# Changing a nanobody against an AbiEii/AbiGii family toxin, one residue at a time

The target was a nucleotidyl transferase AbiEii/AbiGii toxin family protein from Actinomycetes.

Target sequence: MQAAEKLHAYSRTYEGGRVSSRAKDLVDLALIAHLFTLDADQLRRAIEDEFAARATHKKPQHLPPSPEQWREPFGQLAAAVGLDRDLDVGRGAAAAMFDPILKHQIQAGTWSPETQQWTNITTS

Starting nanobody (numbered sequentially, not by an antibody scheme): EVQLVESGGGLVQAGESLRLSCAASGSTSEIEFGGWYRQPPGKQREGVAAIIIEDSILYAESVKGRFAISKANAKNTVYLQMNSLRPEDTAVYYCKVLVQRLNYWGQGTQVTVSS

Co-folded model of the target and the binder:
């Protein structure tokens, strides 16, 4: 599942990546949040499977913060794909989608890209 | 003014293929974002596939491995190749493009997949 793969890439802590490449990982997560309907159970299982299969780092308990140095490259990349240029808005969109899953706040539900909310939820 | 012309829809049997086209007329600028959305009967519109400048590509999980999005910059056209079609793929398909930082929507094309 692309959402799980890109979360795994975004949450890496190793030093080898370029700042522009790292900011693009967040743009991709924000795009997923704006494009696709997702199932909460399917997303949770896909995240668990991805981090088990690629155990380079631990599954995070919340979307990791975006370093301030990403602000300029994120703004350029986001604008190029029609997203809000504000780093905090982009991270906020990705976090609204992932955090309820990562924090085990919901068991079931459907992500709505139109409303930017989990709908028809069953809480944990 | 940019106008989108969608084509390639129709009625097909399960397992067959269709190719949707979305031509952006009235602009010489590169398509920055191209996307396909669909609205199944009685359901909300959902994203299907997106292609971004530098050929970054995203798919909905339900179509991954069966559908392929592409673009032809010389024609300002976005394509959706739909293989191994299923009755669940029945929907009105909409194209969306971003050109010169403006979003444009097609009027939709019907795809019907019978079993």
């Amino acid at each position: 599942m692309q959402a799980a793969e890109k979360l795994h890439a975004y949450s890496r802590t190793y030093e080898g990546g370029r700042v522009s490449s790292r900011a693009k990982d967040l743009v991709d997560l924000a795009l997923i949040a704006h494009l696709f309907t997702l199932d909460a159970d399917q997303l949770r299982r896909a995240i668990e499977d991805e981090f088990a299969a690629r155990a380079t780092h631990k599954k995070p308990q919340h979307l990791p913060p975006s370093p301030e140095q990403w602000r300029e490259p994120f703004g350029q990349l986001a604008a190029a794909v029609g997203l809000d240029r504000d780093l905090d808005v982009g991270r906020g969109a990705a976090a609204a989608m992932f955090d309820p899953i990562l924090k085990h706040q919901i068991q079931a539900g459907t992500w709505s890209p139109e409303t930017q909310q989990w709908t028809n939820i069953t809480t944990s | 003014e940019v106008q989108l012309v969608e084509s390639g829809g129709g009625l097909v049997q399960a397992g067959e293929s269709l190719r949707l086209s979305c031509a952006a007329s009235g602009s010489t600028s590169e398509i920055e974002f191209g996307g396909w959305y669909r609205q199944p009967p009685g359901k909300q519109r959902e994203g299907v596939a997106a292609i971004i400048i530098e050929d970054s590509i995203l798919y909905a999980e339900s179509v991954k491995g069966r559908f392929a999005i592409s673009k032809a910059n010389a024609k300002n056209t976005v394509y959706l190749q739909m293989n191994s079609l299923r009755p669940e793929d029945t929907a009105v398909y909409y194209c969306k493009v971003l050109v010169q930082r403006l979003n444009y929507w097609g009027q939709g094309t019907q795809v019907t997949v019978s079993s």

All structures and effects on binding described here were predicted by computer, and none was measured.

1. The first variant made the change A50W in CDR2 of the starting nanobody, which served as the initial template. Ala50 only grazed the target's Leu35. The predicted effect was negative, and the template stayed as it was. Trp50 did rest against Leu35, so the contacts alone did not explain the result. One possibility is that the bulky indole was hard to accommodate where a methyl group had been.

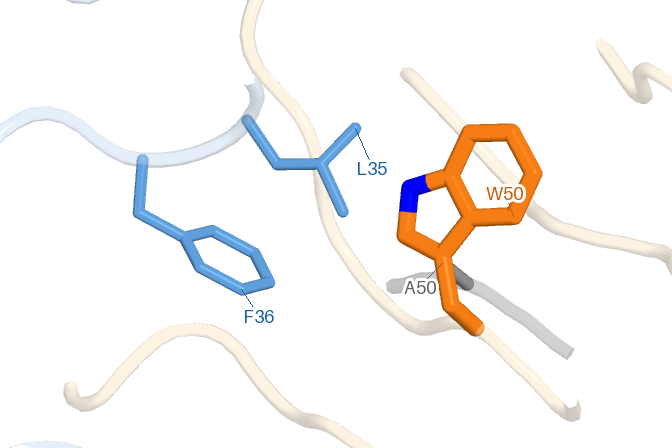
The A50W change beside target Leu35 and Phe36, with the old side chain in gray, the new one in orange and target residues in blue. These views use one predicted model apiece and draw its polar contacts as dashes; the discussion ignores those that don't recur across predictions.

2. L58F replaced a CDR2 leucine that lay against the target's Lys6, Leu31, Ile32 and Phe36. The modelled interface improved, and this variant became the template. Phe58 kept the contacts with Leu31, Ile32 and Phe36, and reached Gln2 and Asp28 in place of Lys6, while the binder's Ile52 lost touch with Leu31. A broad aromatic ring probably filled this largely hydrophobic patch more completely than leucine had.

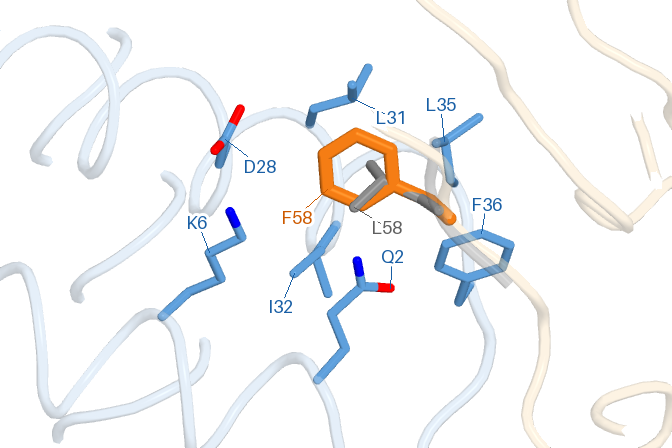
The L58F change among target Gln2, Lys6, Asp28, Leu31, Ile32, Leu35 and Phe36.

3. F58Y added a hydroxyl to that ring, which sat against target Gln2, Asp28, Leu31, Ile32 and Phe36. The change was predicted to impair binding, so Phe58 stayed. Tyr58 formed a hydrogen bond to Asp28 but no longer touched Ile32. Polar groups give up contact with water when they enter an interface, and the new bond may have been too little to repay that cost and the lost hydrophobic packing.

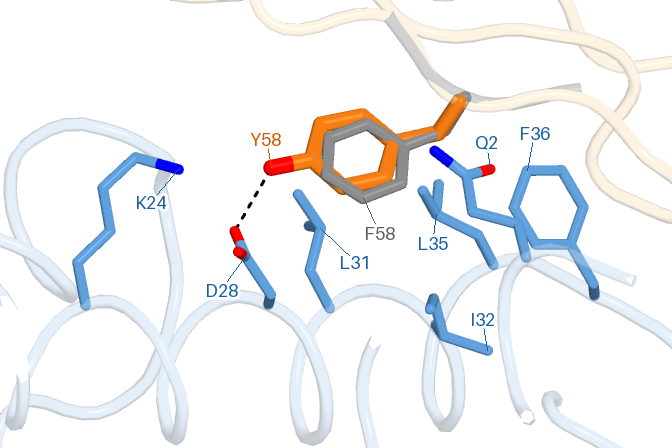
The F58Y change with target Gln2, Lys24, Asp28, Leu31, Ile32, Leu35 and Phe36.

4. In CDR1, F33Y altered a phenylalanine that contacted both Leu31 and Val81 of the target. The modelled interface deteriorated sharply, and the change was dropped. Tyr33 still touched Val81 but had lost Leu31. Those two aliphatic side chains cannot hydrogen bond to a hydroxyl, so the ring may have shifted into a less favorable position.

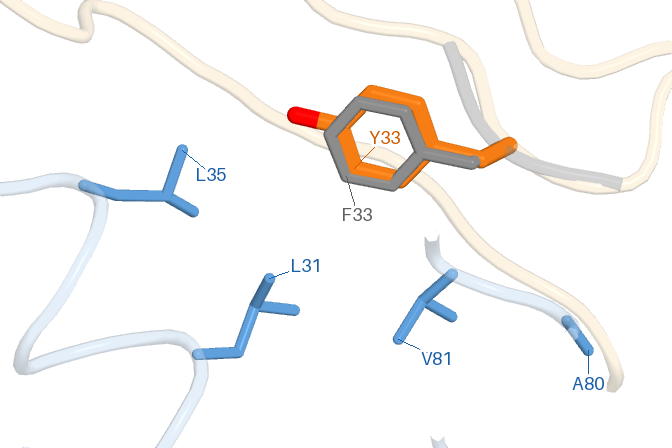
The F33Y change near target Leu31, Leu35, Ala80 and Val81.

5. L98Y exchanged a CDR3 leucine that leaned on the target's Ala80, Val81 and Gly82. The predicted effect was neutral, and the template kept Leu98. Tyr98 lay against Ala79, Ala80 and Gly82 and made a hydrogen bond to the backbone of Ala79, but gave up Val81. The gains and the loss appeared to roughly cancel at this site, where a target helix runs into a loop.

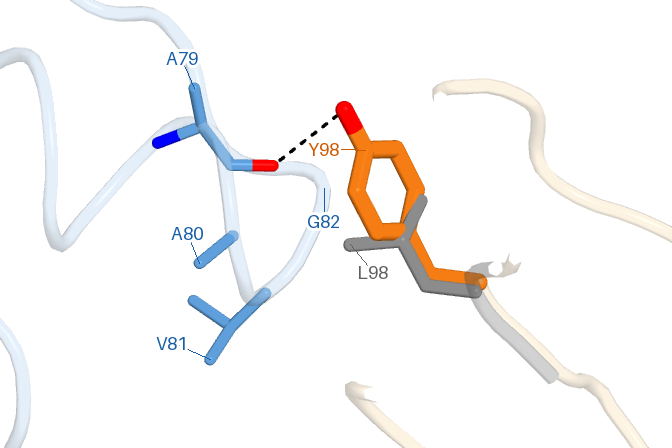
The L98Y change alongside target Ala79, Ala80, Val81 and Gly82.

6. F33N put a small polar amide in place of the CDR1 ring that spanned target Leu31 and Val81. This was predicted to impair binding severely, and Phe33 was retained. Asn33 touched Val81 and hydrogen bonded to its backbone, but did not reach Leu31. The binder's Leu98 also lost its contact with target Ala80. The hydrogen bond seemed a poor substitute for the ring's nonpolar surface.

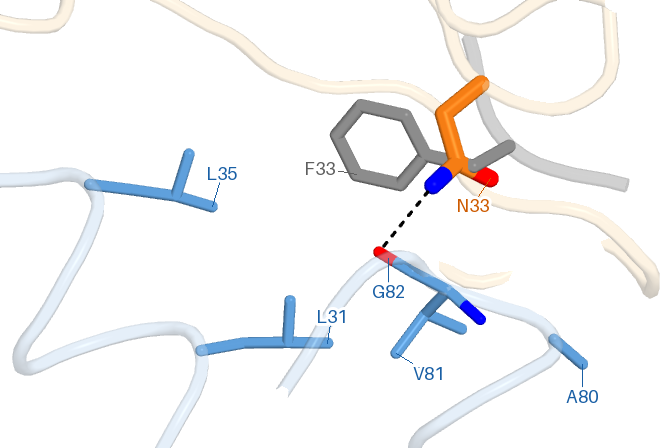
The F33N change with target Leu31, Leu35, Ala80, Val81 and Gly82.

7. F58N made the same substitution in CDR2, where phenylalanine met the target's Gln2, Asp28, Leu31, Ile32 and Phe36. The predicted effect was strongly negative, leaving the template unchanged. The variant could not be placed reliably on the target, so no contacts could be assigned to Asn58. A short polar side chain plausibly removed much of the packing that had anchored this part of the nanobody.

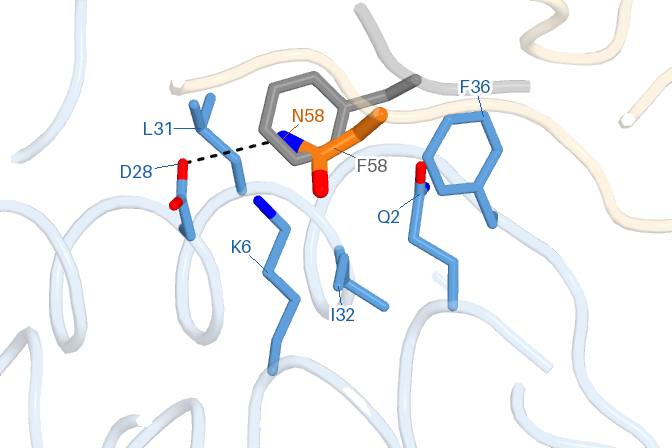
The F58N change shown with target Gln2, Lys6, Asp28, Leu31, Ile32 and Phe36.

8. F33L swapped the CDR1 ring touching target Leu31 and Val81 for a branched hydrophobic side chain. The modelled interface deteriorated greatly, and the change was not carried forward. Leu33 reached only Val81, and the binder's Phe58 lost contact with target Gln2. Hydrophobicity alone was apparently insufficient. Tyrosine, asparagine and leucine had all lost Leu31, which suggested that this template depended on both the shape and the nonpolar character of phenylalanine.

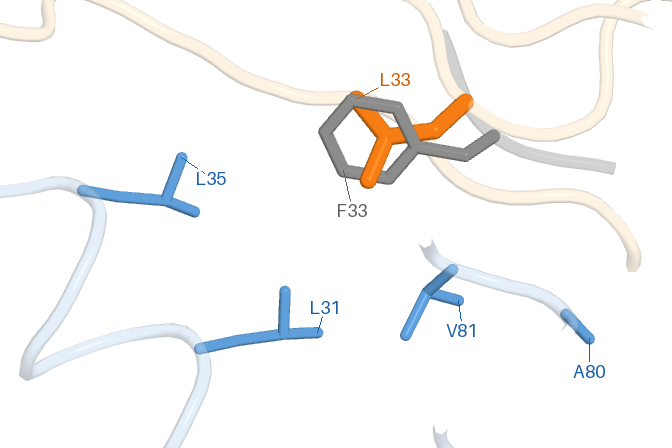
The F33L change near target Leu31, Leu35, Ala80 and Val81.

9. I57A shortened a CDR2 residue whose contact with the target was a hydrogen bond from its backbone to Gln2. The change was predicted to improve binding and joined L58F in the template. Ala57 kept that backbone bond, while the neighboring Ser56 lost its hydrogen bond to target Lys24. These contacts did not account for the gain, although they suggested that the isoleucine side chain had been dispensable.

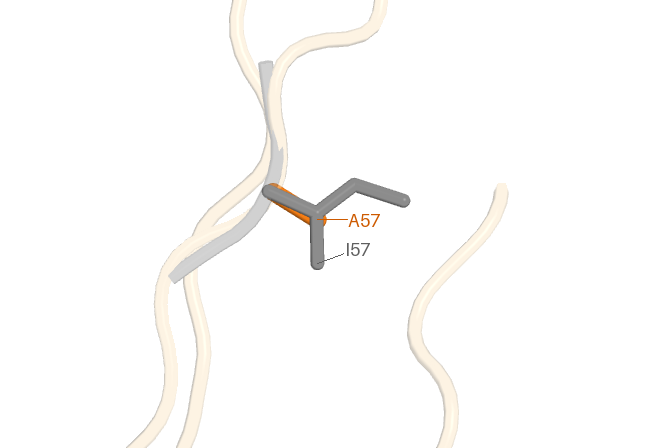
The I57A change, with no target residue close enough to be drawn.

10. On the new template, F58L restored the original leucine in place of the ring contacting target Gln2, Asp28, Leu31, Ile32 and Phe36. The predicted effect was negative, and Phe58 remained. Leu58 held only Leu31, Ile32 and Phe36. Nearby, the binder's Ile52 traded target Val81 for Leu31, and its Ile53 picked up target Lys24. These adjustments apparently could not make up for the ring's wider reach.

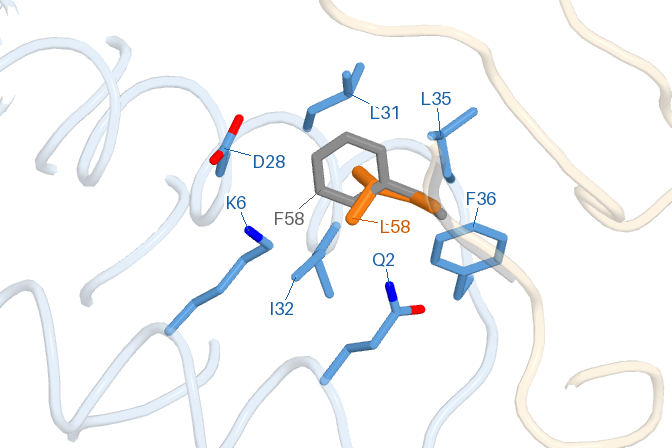
The F58L change among target Gln2, Lys6, Asp28, Leu31, Ile32, Leu35 and Phe36.

11. S56E introduced a negative charge in CDR2, at a serine that by now only brushed the target's Lys24. The modelled interface improved, and the variant took over as the template. Glu56 formed salt bridges with target Lys6 and Lys24, though it also came close to the negatively charged Asp28. The longer side chain probably brought its carboxylate near enough to both lysines for their attraction to outweigh that repulsion.

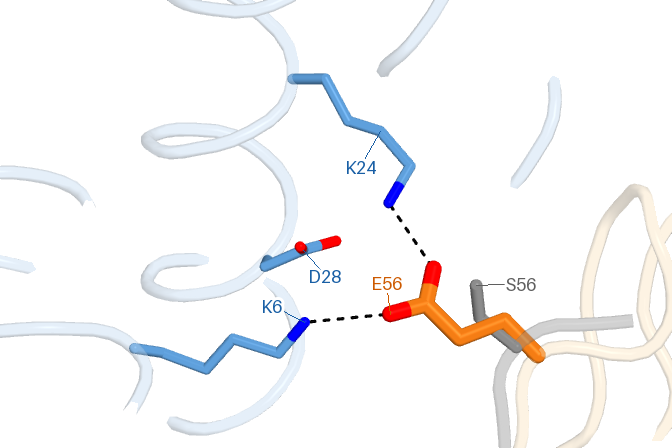
The S56E change beside target Lys6, Lys24 and Asp28.

12. A57T placed a small, branched polar side chain on the residue whose backbone bonded to target Gln2. Predicted binding was essentially unchanged, so Ala57 stayed. Thr57 made the same backbone hydrogen bond and added no contact. Since neither side chain engaged the target, there was probably little to choose between these two small residues.

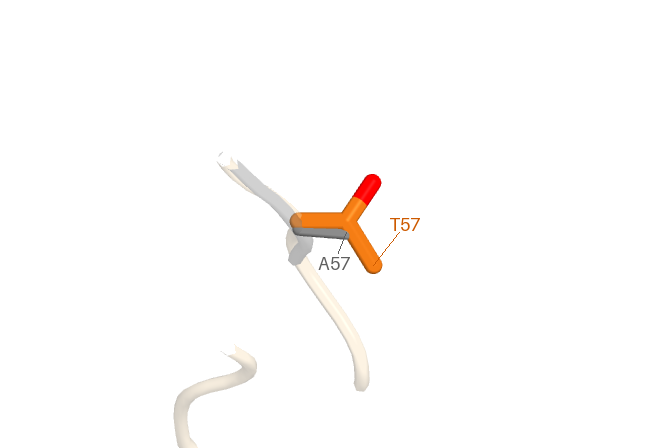
The A57T change, with no target residue near enough to appear.

13. F58L was tried again, now with Glu56 in the template and Phe58 still against target Gln2, Asp28, Leu31, Ile32 and Phe36. This time the predicted effect was strongly negative, and the change was discarded. Leu58 retained only Phe36, while the binder's Ile52 gained a contact with target Leu31. Leucine seemed to sit less well in the patch than it had in variant 10, a reminder that the cost of a change can depend on its neighbors.

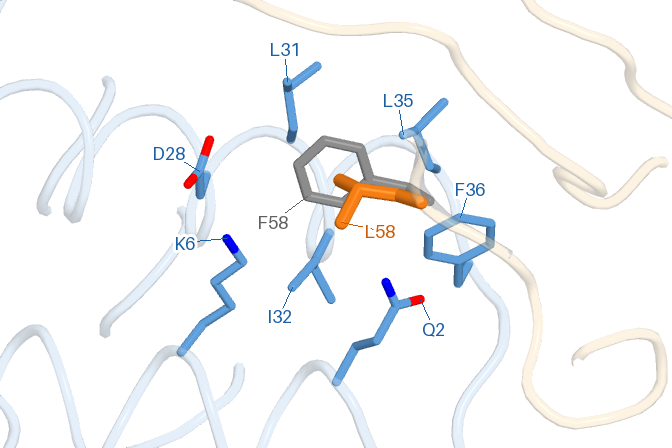
The F58L change on the Glu56 template, with target Gln2, Lys6, Asp28, Leu31, Ile32, Leu35 and Phe36.

14. F58N was also repeated on this template, replacing the same ring with the same target partners. The modelled interface deteriorated severely, and Phe58 was kept. Asn58 touched only target Phe36. The binder's Phe33, which had lost target Leu31 in this template, regained it, but in CDR3 Leu98 parted from target Gly82 and Arg101 from target Ala79. Removing the ring appeared to disturb the fit well beyond CDR2, even with Glu56 present.

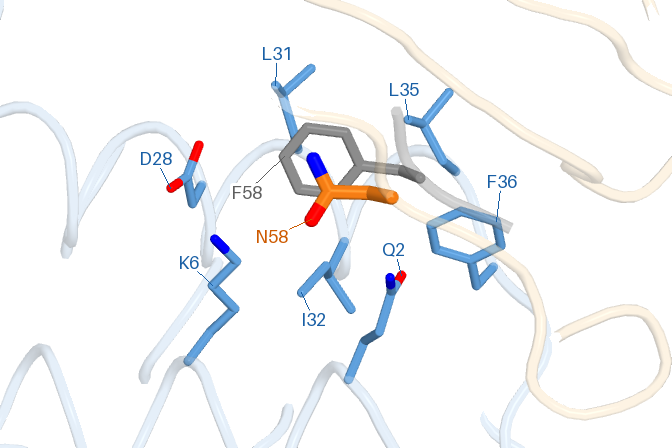
The F58N change on the Glu56 template, with target Gln2, Lys6, Asp28, Leu31, Ile32, Leu35 and Phe36.

15. I52V trimmed one carbon from a CDR2 isoleucine that rested on the target's Val81. The modelled interface held steady, and the template kept Ile52. Val52 still reached Val81, which suggested that the extra carbon contributed little and that either branched hydrophobic residue could supply this contact.

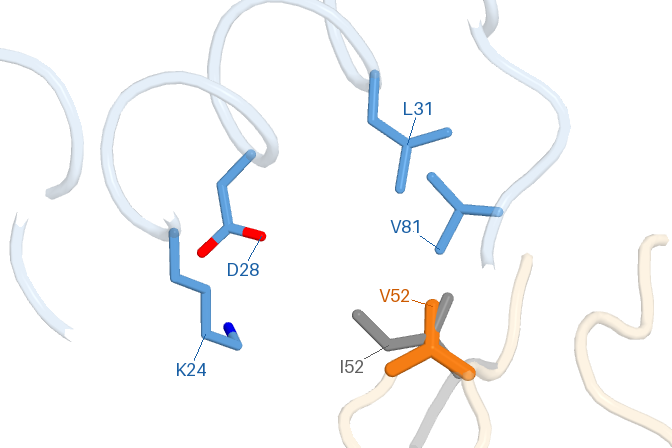
The I52V change near target Lys24, Asp28, Leu31 and Val81.

16. Y59D substituted a short acidic residue for a CDR2 tyrosine that hydrogen bonded to target Gln2 through its backbone. The predicted effect was neutral, and Tyr59 stayed. Asp59 preserved the bond. A main-chain interaction can survive a large shift in side-chain size and charge, which likely explained the tolerance here.

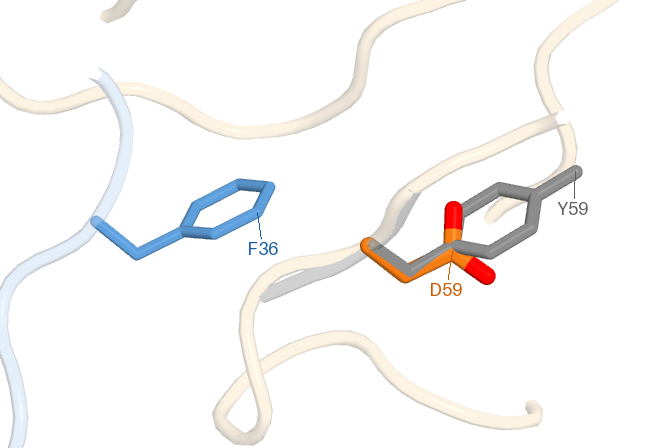
The Y59D change beside target Phe36.

17. Y59F removed just the hydroxyl from the same tyrosine, with its backbone link to target Gln2. The change was predicted to leave binding about the same and was not adopted. Phe59 maintained the backbone bond, although the neighboring Phe58 no longer touched Gln2. Together with the aspartate result, this pointed to the main chain as the important part of position 59.

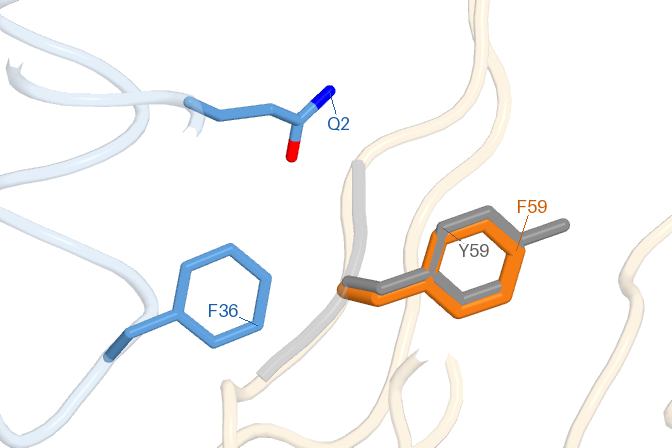
The Y59F change with target Gln2 and Phe36.

The best design overall was variant 11, which carried L58F, I57A and S56E, three adjacent changes in CDR2. Their combined predicted effect relative to the starting nanobody was strongly positive, and the interface was modelled with confidence.

Final sequence: EVQLVESGGGLVQAGESLRLSCAASGSTSEIEFGGWYRQPPGKQREGVAAIIIEDEAFYAESVKGRFAISKANAKNTVYLQMNSLRPEDTAVYYCKVLVQRLNYWGQGTQVTVSS

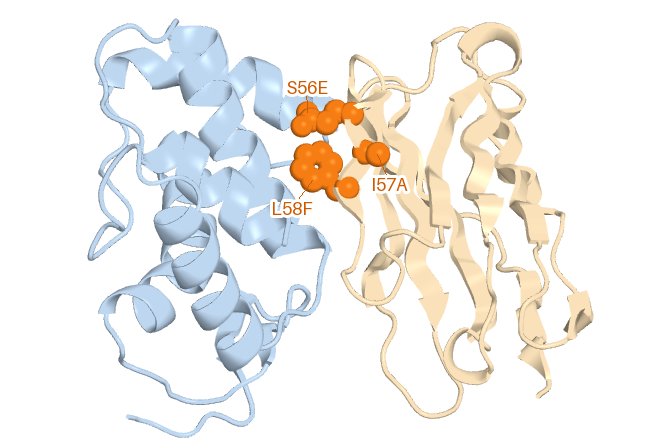
The whole final complex, with the target in pale blue, the binder in pale orange and the side chains that differ from the start as orange spheres.

Against this target, the predictions favored phenylalanine at binder positions 58 and 33. Phe58 covered the target's hydrophobic Leu31, Ile32 and Phe36 and extended to Gln2 and Asp28. Phe33 lay against target Val81 in the final model, and every replacement tried on an earlier template carried a large predicted cost. The predictions also favored glutamate at position 56, within reach of target Lys6 and Lys24, and a small residue at 57, where alanine and threonine performed alike.

Other binder positions allowed more freedom. Position 59, like 57, met target Gln2 through its backbone, and it accepted tyrosine, phenylalanine or aspartate. Isoleucine or valine served at 52, and leucine or tyrosine at 98. The framework residues Tyr37 and Gly47 contacted target Leu35, while Ala60, Glu61 and the CDR3 residue Arg101 met target Phe36, Met1 and the Ala79–Ala80 pair, respectively. None of these was varied, so their preferences remained unknown.

The predictions argued against tryptophan in place of the small Ala50, and against tyrosine, leucine or asparagine at either 33 or 58. At those two positions, they favored a well-fitted nonpolar ring even over a replacement that gained a hydrogen bond.